Mutating a minibinder against an Alcanivorax specificity protein

The target is the Type I restriction modification DNA specificity domain-containing protein from Alcanivorax, possibly a single domain of it.

Target sequence: MRRAFLSEQGFVSEEVFSERIQRLKREPGDILYSREGTVGIACQIPPDTELCLGQRMVVIRAGSEVNPKFLTIVLNSEKIMSTVRKMTIGSTVPRVNMKDIRSYPIPVPFLEEQTEIVRRVEELFAYACTIEQKAAAALERVNNLTQSILAKAFRGELTADWRAANPELISGDNSAEALLAKIQAEREALKKQSKKQAAARKKA

Starting binder sequence: MEFKKIKLSEAPKEVLEKLEKEIEDLGIDKETIYIITYQSDDGSYLFDLFDADDDDEDEFLYAFDLDKNGNLLGALLEQ

Folding the sequences together gives this model.
């Protein structure tokens, strides 16, 4: 899924984002990592989520002993994010240099455990996605109901029973026609009064 | 793991050939880059590539970690 990005937050358009990726000779499993501004966002190429690319980026390429999906998960973890926050305390525009990134305390278990960690994390995200879809559907139903109620109100259908039961409140002197006539009559009287006052002042 | 600074020429031919391919893939002018080479205790090689005009040793542009046979162990590549 492609999306437009807001420029105010350092985001870039999909076109600019695509051009930046094409400058590098990409390999399967490469990770994009932000190192200035919004430091610490990691995603694999091609990304499966939207990216903020208004800042400086680095490509991290995992070797044969490291699963790139596992590395992406660890880079986005609280353990690594807390390390980044410590490195960037007091900065208006946070950044990390290349030696900082190389120094991150990345745990590297055997590949079998890396794979199991990836599997478990992906299962949790799939479950979370299901919950989000159900919530979005519920919100849509509420919005549709709200619009139906408003449409009935504009047509007078929502309160039709009430109006039928309370005719005195909407008839005779209280009718829309009677109220409009009163308003128009008062406006005409005020206009005549204003002209008389203006004419009287001029004779004085 | 500890790294010892070595001369670029001290790396094995297979490792240097792989490094050369990685540099070619970057599409950069070799005259604009200098390289600091390290050897680790386990026999792997780390190459930090710097802009020739930049004196900030903490801001290499590229780093390649290769084993003694030239297999890539990892890389950091400035965008």
């Amino acid at each position: 899924m492609r999306r437009a990005f807001l420029s105010e937050q350092g985001f870039v358009s999909e076109e600019v984002f695509s051009e930046r990726i094409q400058r590098l000779k990409r390999e399967p499993g490469d990770i994009l990592y932000s190192r200035e501004g919004t430091v610490g966002i990691a995603c694999q190429i091609p990304p499966d989520t939207e990216l903020c690319l208004g800042q400086r980026m680095v490509v991290i390429r995992a070797g044969s002993e490291v699963n790139p999906k596992f590395l992406t998960i660890v880079l986005n973890s609280e353990k690594i994010m807390s390390t980044v926050r410590k490195m960037t305390i007091g900065s208006t525009v946070p950044r990390v240099n290349m030696k900082d990134i190389r120094s991150y305390p990345i745990p590297v278990p055997f590949l079998e455990e890396q794979t199991e960690i990836v599997r478990r994390v992906e299962e949790l995200f799939a479950y979370a996605c299901t919950i989000e879809q159900k919530a979005a559907a519920a919100l849509e139903r509420v919005n549709n109901l709200t619009q139906s109620i408003l449409a009935k109100a504009f047509r007078g259908e929502l309160t039709a029973d009430w109006r039928a039961a309370n005719p005195e409140l909407i008839s005779g002197d209280n009718s829309a026609e009677a109220l409009l006539a009163k308003i128009q009559a008062e406006r005409e009287a005020l206009k005549k009064q204003s002209k008389k006052q203006a004419a009287a002042r001029k004779k004085a | 793991m500890e790294f010892k600074k070595i001369k670029l020429s001290e790396a094995p031919k297979e490792v240097l050939e792989k490094l050369e391919k990685e540099i070619e893939d970057l599409g950069i002018d070799k005259e604009t880059i200098y390289i600091i080479t390290y050897q680790s205790d386990d026999g792997s090689y780390l190459f930090d590539l710097f802009d020739a005009d930049d004196d900030d040793e903490d801001e290499f542009l590229y780093a390649f970690d290769l084993d003694k046979n030239g297999n890539l162990l990892g890389a950091l590549l400035e965008q």

Every structure here is a computed model of target and binder together, and every binding outcome is a prediction, not a measurement.

Problem: How does the starting binder respond to L61V+L72K+G74S?

Solution: This candidate is predicted to weaken binding. The binder's loop residue L72 rests against target R61, and lysine puts a positive charge beside that arginine, a plausible source of repulsion. The two strand mutations involve only marginal contacts. The binder moves somewhat, and the starting design remains the parent.

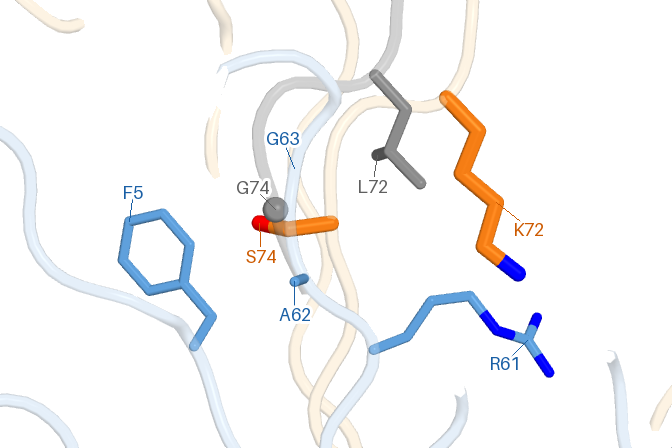
L72K and G74S near target R61, A62 and G63, with old side chains gray, new ones orange and target residues blue. Only one of the repeated predictions is pictured each time, with dashes for its possible hydrogen bonds; the description keeps to bonds found in a majority of the models.

Problem: What does L46K+E59R do?

Solution: The pair is expected to hurt. The binder's loop residue E59 forms salt bridges with target R35 and R95, whereas arginine finds no lasting partner, and neighboring D58 loses its backbone hydrogen bonds. On the binder's third strand, K46 brings positive charge to target R102. Both mutations probably suit this basic surface poorly.

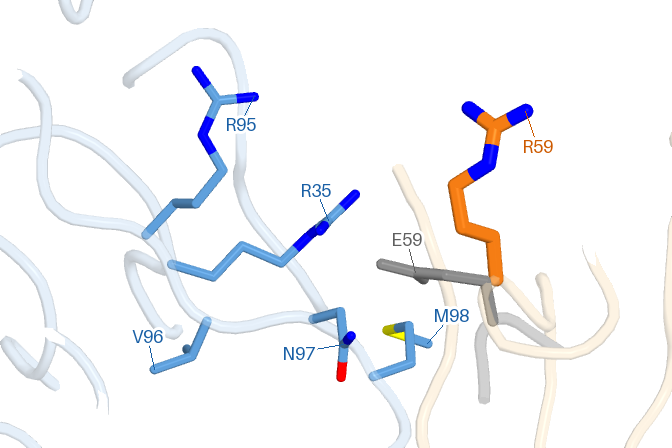
E59R with target R35, R95 and N97.

Problem: What about D54N+A63S?

Solution: This candidate comes out ahead in the prediction and becomes the parent. A63, on the binder's fourth strand, only grazes target R102, but serine adds a hydroxyl that hydrogen-bonds to it. That is the likelier explanation, since binder loop position 54 has no stable contact either way, though neither mutation is tried alone.

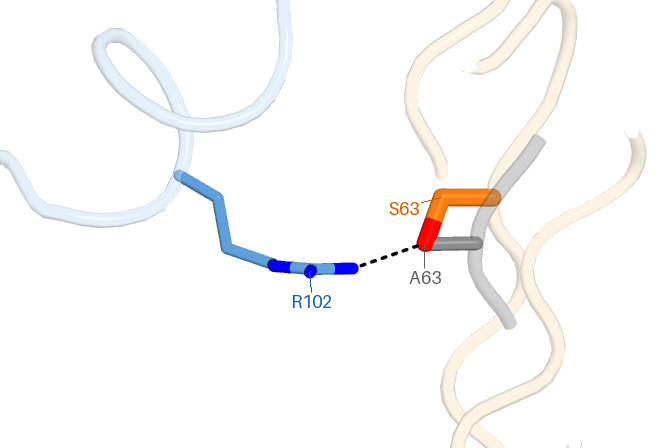
A63S beside target R102.

Problem: How does F60Q+A75Y fare?

Solution: It is predicted to diminish binding sharply. The binder's loop residue F60 lies against target M98, K99 and R102, and polar glutamine gives up that packing. On the fifth strand, Y75 makes its backbone bond with target V59, where alanine paired with target R61. The binder docks differently, so blame is hard to divide.

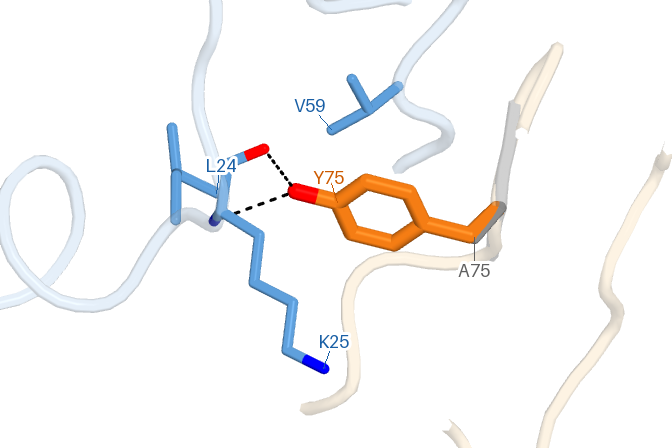
A75Y near target L24, K25 and V59, with the old binder overlaid on the new pose.

Problem: What follows from L46Y+D58E?

Solution: The prediction puts it behind the parent. The binder's longer E58 keeps the loop's backbone bonds and hydrogen-bonds to target N97, but loses aspartate's salt bridge to target K99. Binder F60 also leaves that lysine, while Y46 still touches target R102. Side-chain length may matter here as well as charge.

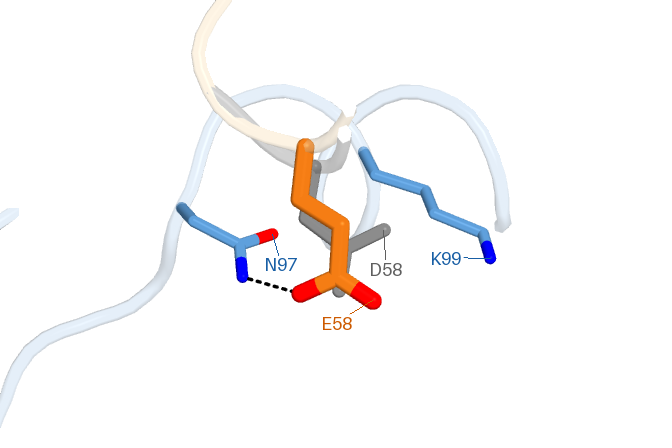
D58E with target N97 and K99.

Problem: What is the effect of K13Q+D65N+E78A?

Solution: The set is predicted to be neutral, and the parent stays. On the binder's fifth strand, alanine trades E78's salt bridges to target R35 and R56 for nonpolar contact with target M98. Binder positions 13, in the helix, and 65, on the fourth strand, make no lasting contact. With a small movement, binder L72 gains a backbone bond to target S64, so gains may offset losses.

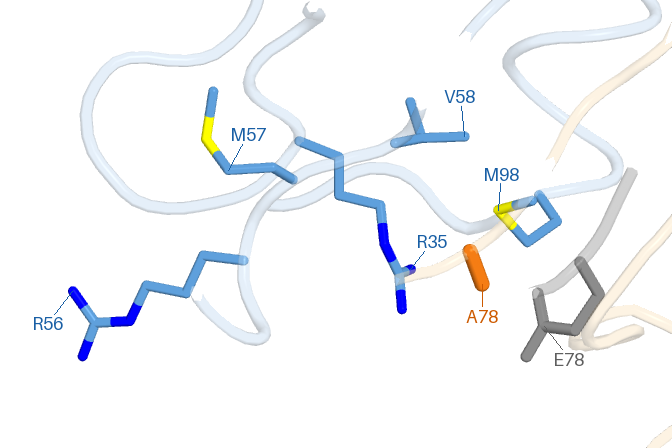
E78A among target R35, R56 and M98.

Problem: How does L46Q+E59D+L76F compare with the parent?

Solution: It is predicted to be strongly deleterious. The binder's shorter D59 bridges target R35 and R56 in place of R35 and R95, and binder D58 loses its backbone bond to target M98. Binder Q46 and fifth-strand F76 keep their predecessors' partners, so the contacts do not fully explain so large a drop.

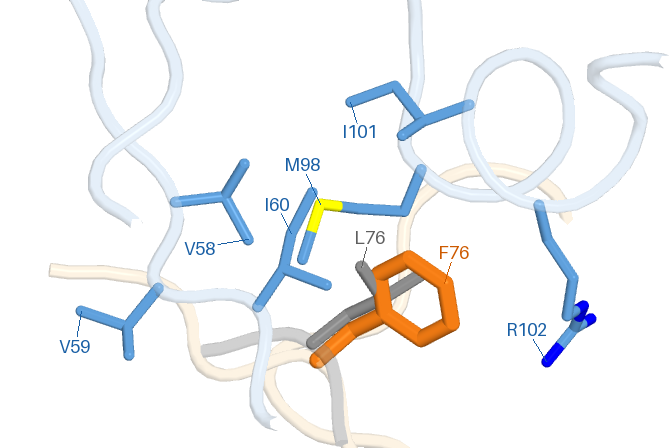
L76F with target I60, I101 and R102.

Problem: What happens with L61D+D65N?

Solution: Binding is predicted to strengthen, and both mutations pass into the new parent. Neither of these fourth-strand binder residues makes a substantial contact. Elsewhere, binder E59 gains a hydrogen bond to the backbone of target M98, and binder L72 one to that of target S64. Any benefit appears indirect.

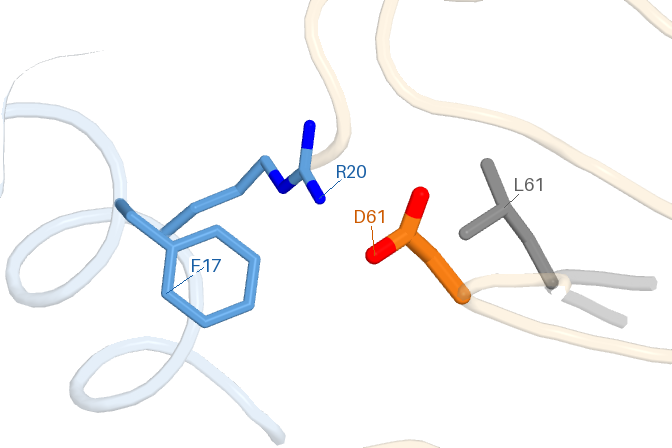
L61D with target F17 and R20.

Problem: What does I33T+E59V bring?

Solution: It is expected to hurt badly. Valine cannot make binder E59's salt bridges to target R35 and R95 or its hydrogen bond to target M98, and binder D58 again loses its backbone bonds. Binder position 33, on the second strand, has no steady partner, so the missing carboxylate is the likelier cause.

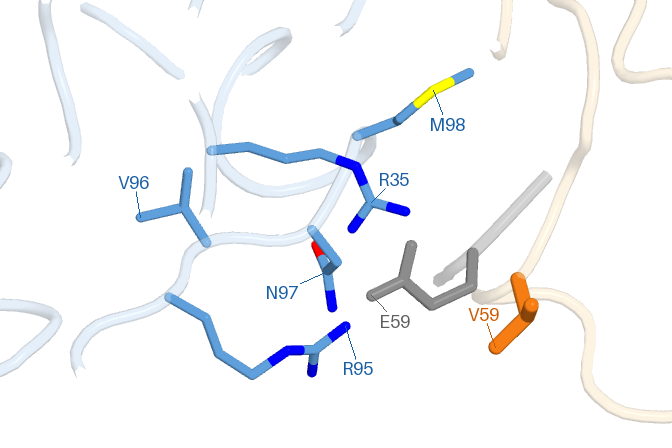
E59V with target R35, R95 and M98.

Problem: And E59K+E78K?

Solution: This candidate falls far behind in the prediction. Both binder glutamates give up their salt bridges, which involve target R35, R56 and R95, and the binder adopts another orientation. Lysines facing this arginine cluster would probably be repelled.

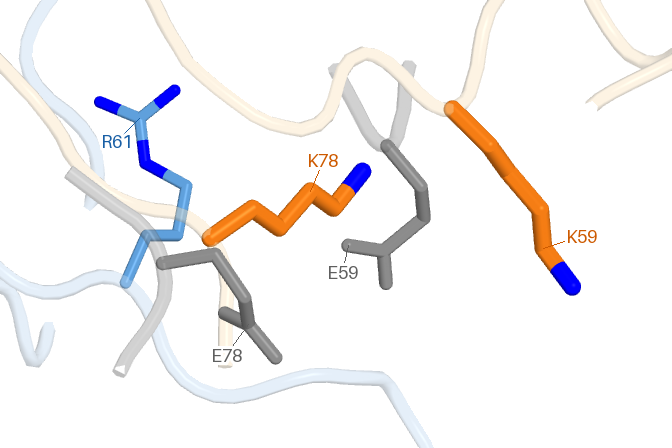
E78K and E59K with target R61, the old binder overlaid on the new pose.

Problem: How does L76I+Q79R turn out?

Solution: It is predicted to diminish binding. The binder's terminal Q79 nestles against target L24 and M57 and pairs with the M57 backbone, whereas arginine merely brushes L24. Binder I76 exchanges contact with target I60 for M98. A looser final strand may explain the loss.

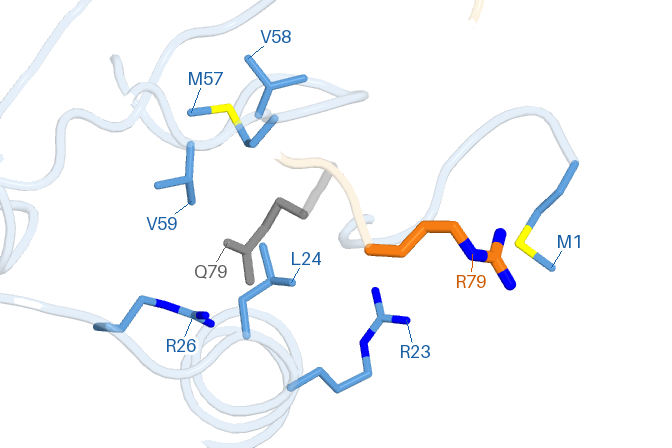
Q79R near target L24, M57 and V59.

Problem: What comes of K13Q+L26D+E78A?

Solution: The combination is predicted to boost binding, and all of it is carried forward. In the binder's helix, L26 hardly reaches target K25. Aspartate engages that lysine, including through a backbone hydrogen bond, and forms a salt bridge with target R61, despite the like charge of target E27 nearby. Binder A78 again meets target M98. K13Q and E78A belonged to a neutral candidate earlier, which points toward L26D, although that candidate also carried D65N and had another parent.

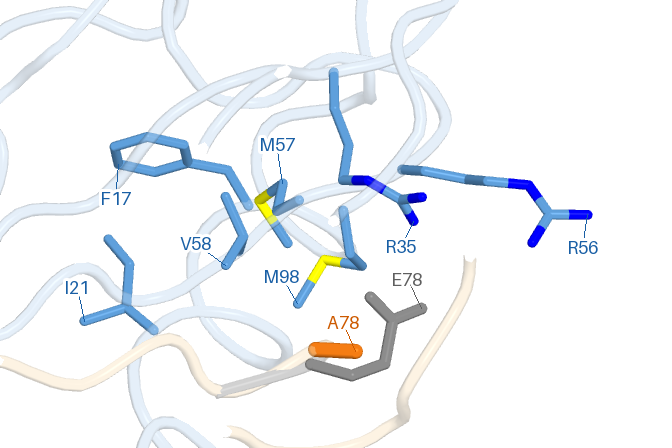
E78A with target R35, R56 and M98.

Problem: What does D26E+L76T do to this parent?

Solution: It is expected to hurt. The binder docks another way, with its E26 leaving target K25 and R61 for R35 and R95. Binder L76 had covered target V58, I60, I101 and R102, while the smaller, polar threonine touches target V59 instead. Either mutation could drive the rearrangement.

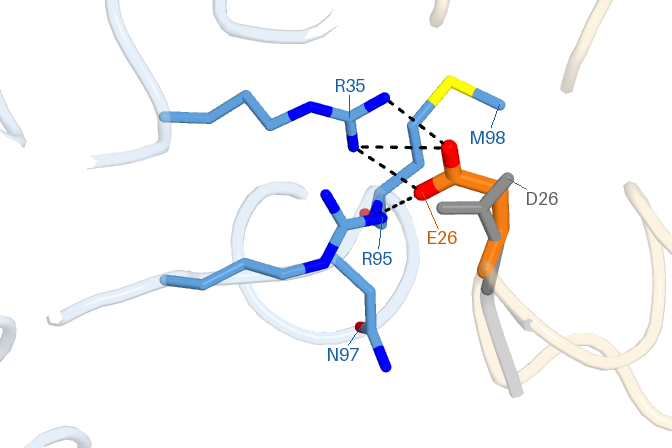
D26E near target R35, R95, N97 and M98, with the old binder overlaid on the new pose.

Problem: What is the result of L46E+A75Y?

Solution: Predicted binding weakens greatly. Binder E46 gains a salt bridge to target R102, but binder S63 loses its hydrogen bond there. Binder Y75 leans on target R61, which loses its salt bridge to binder E22. The newcomers may be displacing useful partners from both arginines.

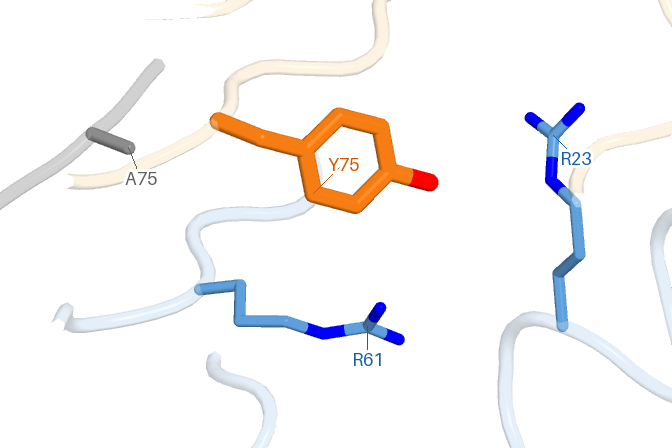
A75Y with target R23 and R61.

Problem: How does E22D+D48G fare?

Solution: The pair is predicted to be highly deleterious. In the binder's helix, the shorter D22 no longer reaches target R61, and glycine on the third strand removes D48's salt bridge to target R102. The binder slips, its S63 losing target R102 and its F60 losing target M98 and K99. These acids may help hold the neighboring contacts in place.

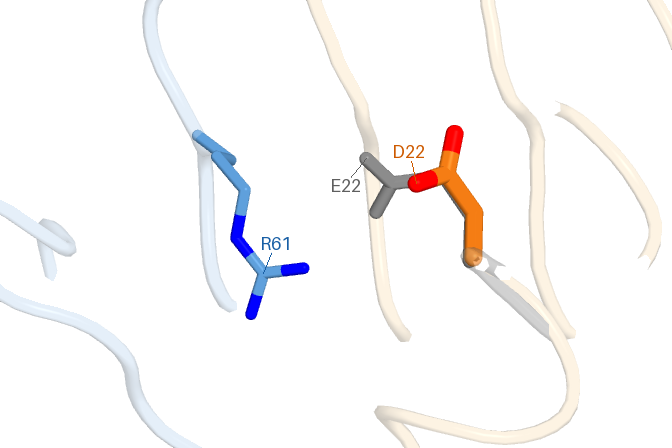
E22D beside target R61.

Problem: What about S63Q+L76F?

Solution: This candidate comes out well behind in the prediction. Binder Q63 fails to keep serine's hydrogen bond to target R102, and binder F76 and F60 both lose touch with that arginine. Larger side chains may fit poorly around it.

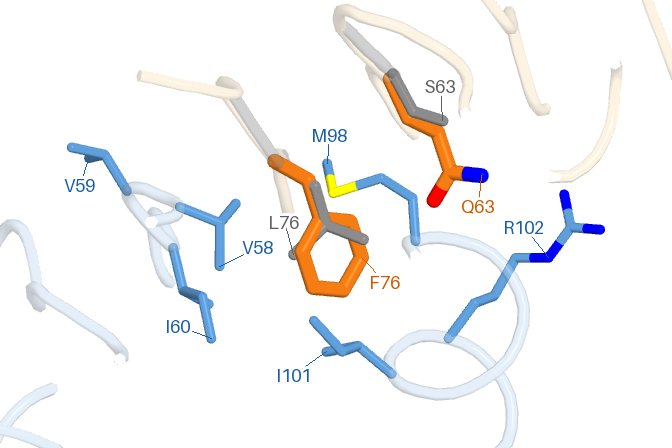
L76F and S63Q with target V58, I60, I101 and R102.

Problem: What follows from D61T+A78F?

Solution: It is predicted to weaken binding considerably. Binder A78 sits against target M98, but in a rearranged complex phenylalanine lies by target R61 and G63, and binder T61 meets target R102. The ring may be too large for alanine's place, though its effect is not isolated.

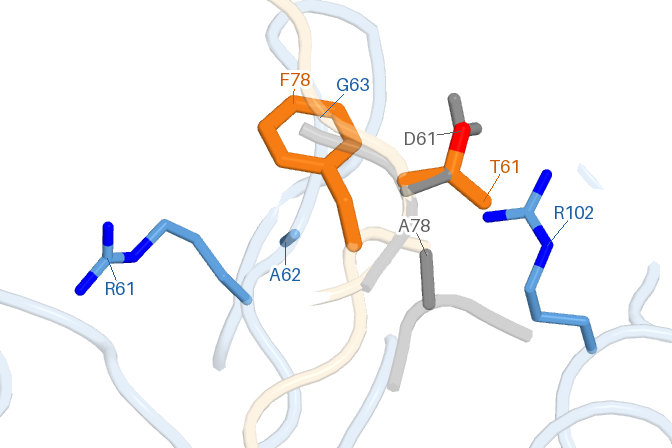
A78F and D61T near target R61, G63 and R102, with the old binder overlaid on the new pose.

Problem: What is the effect of L46K+D58L?

Solution: It is expected to hurt severely. Binder L58 keeps neither aspartate's salt bridge to target K99 nor the backbone bonds to target M98 and K99. The binder settles differently, its K46 moving from target R102 to L24. Losing an acid while adding a base probably works against this positive patch.

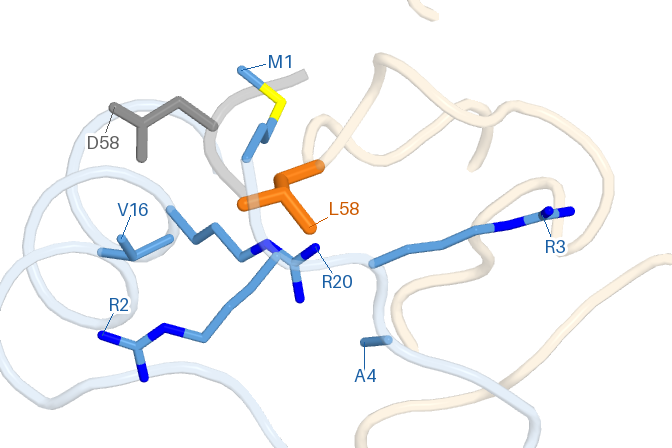
D58L near target M1, R2, R3 and R20, with the old binder overlaid on the new pose.

The best design carries K13Q+L26D+D54N+L61D+A63S+D65N+E78A. It is predicted to bind far better than the start, with a confidently modeled interface.

Final binder sequence: MEFKKIKLSEAPQEVLEKLEKEIEDDGIDKETIYIITYQSDDGSYLFDLFDADNDDEDEFDYSFNLDKNGNLLGALLAQ

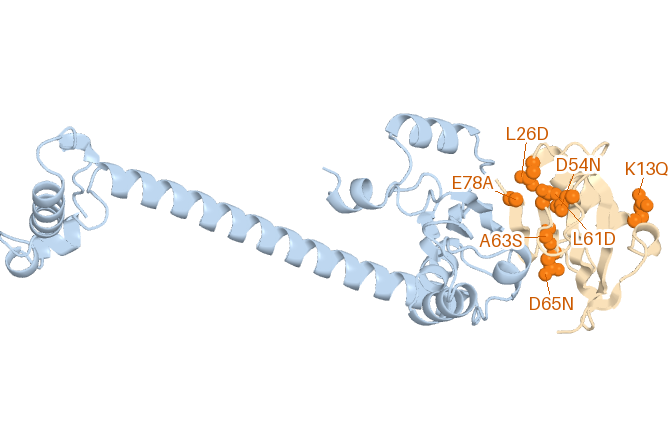
The final complex, with the target pale blue, the binder pale orange and side chains that differ from the start as orange spheres.

The predictions favor a binder whose edge strand pairs with the target backbone from M57 to S64, surrounded by acids that meet the target's basic residues. Binder E59 serves target R35 and R95, D58 serves K99, D48 serves R102, and E22 and D26 serve R61. Binder F60 and L76 supply nonpolar packing around the target's M98 to R102 helix, with L46 and a small hydrogen-bonding S63 beside target R102. Binder position 78 accepts alanine, and Q79 secures the strand's end.

The predictions disfavor positive charge at binder positions 46, 59, 72, 78 and 79, aromatic rings at 75, 76 and 78, and changes in the length of the anchoring acids. Because the mutations come in groups, these preferences are inferences, best supported at binder positions 46, 59 and 76, where every replacement tried belongs to a candidate predicted to bind less well.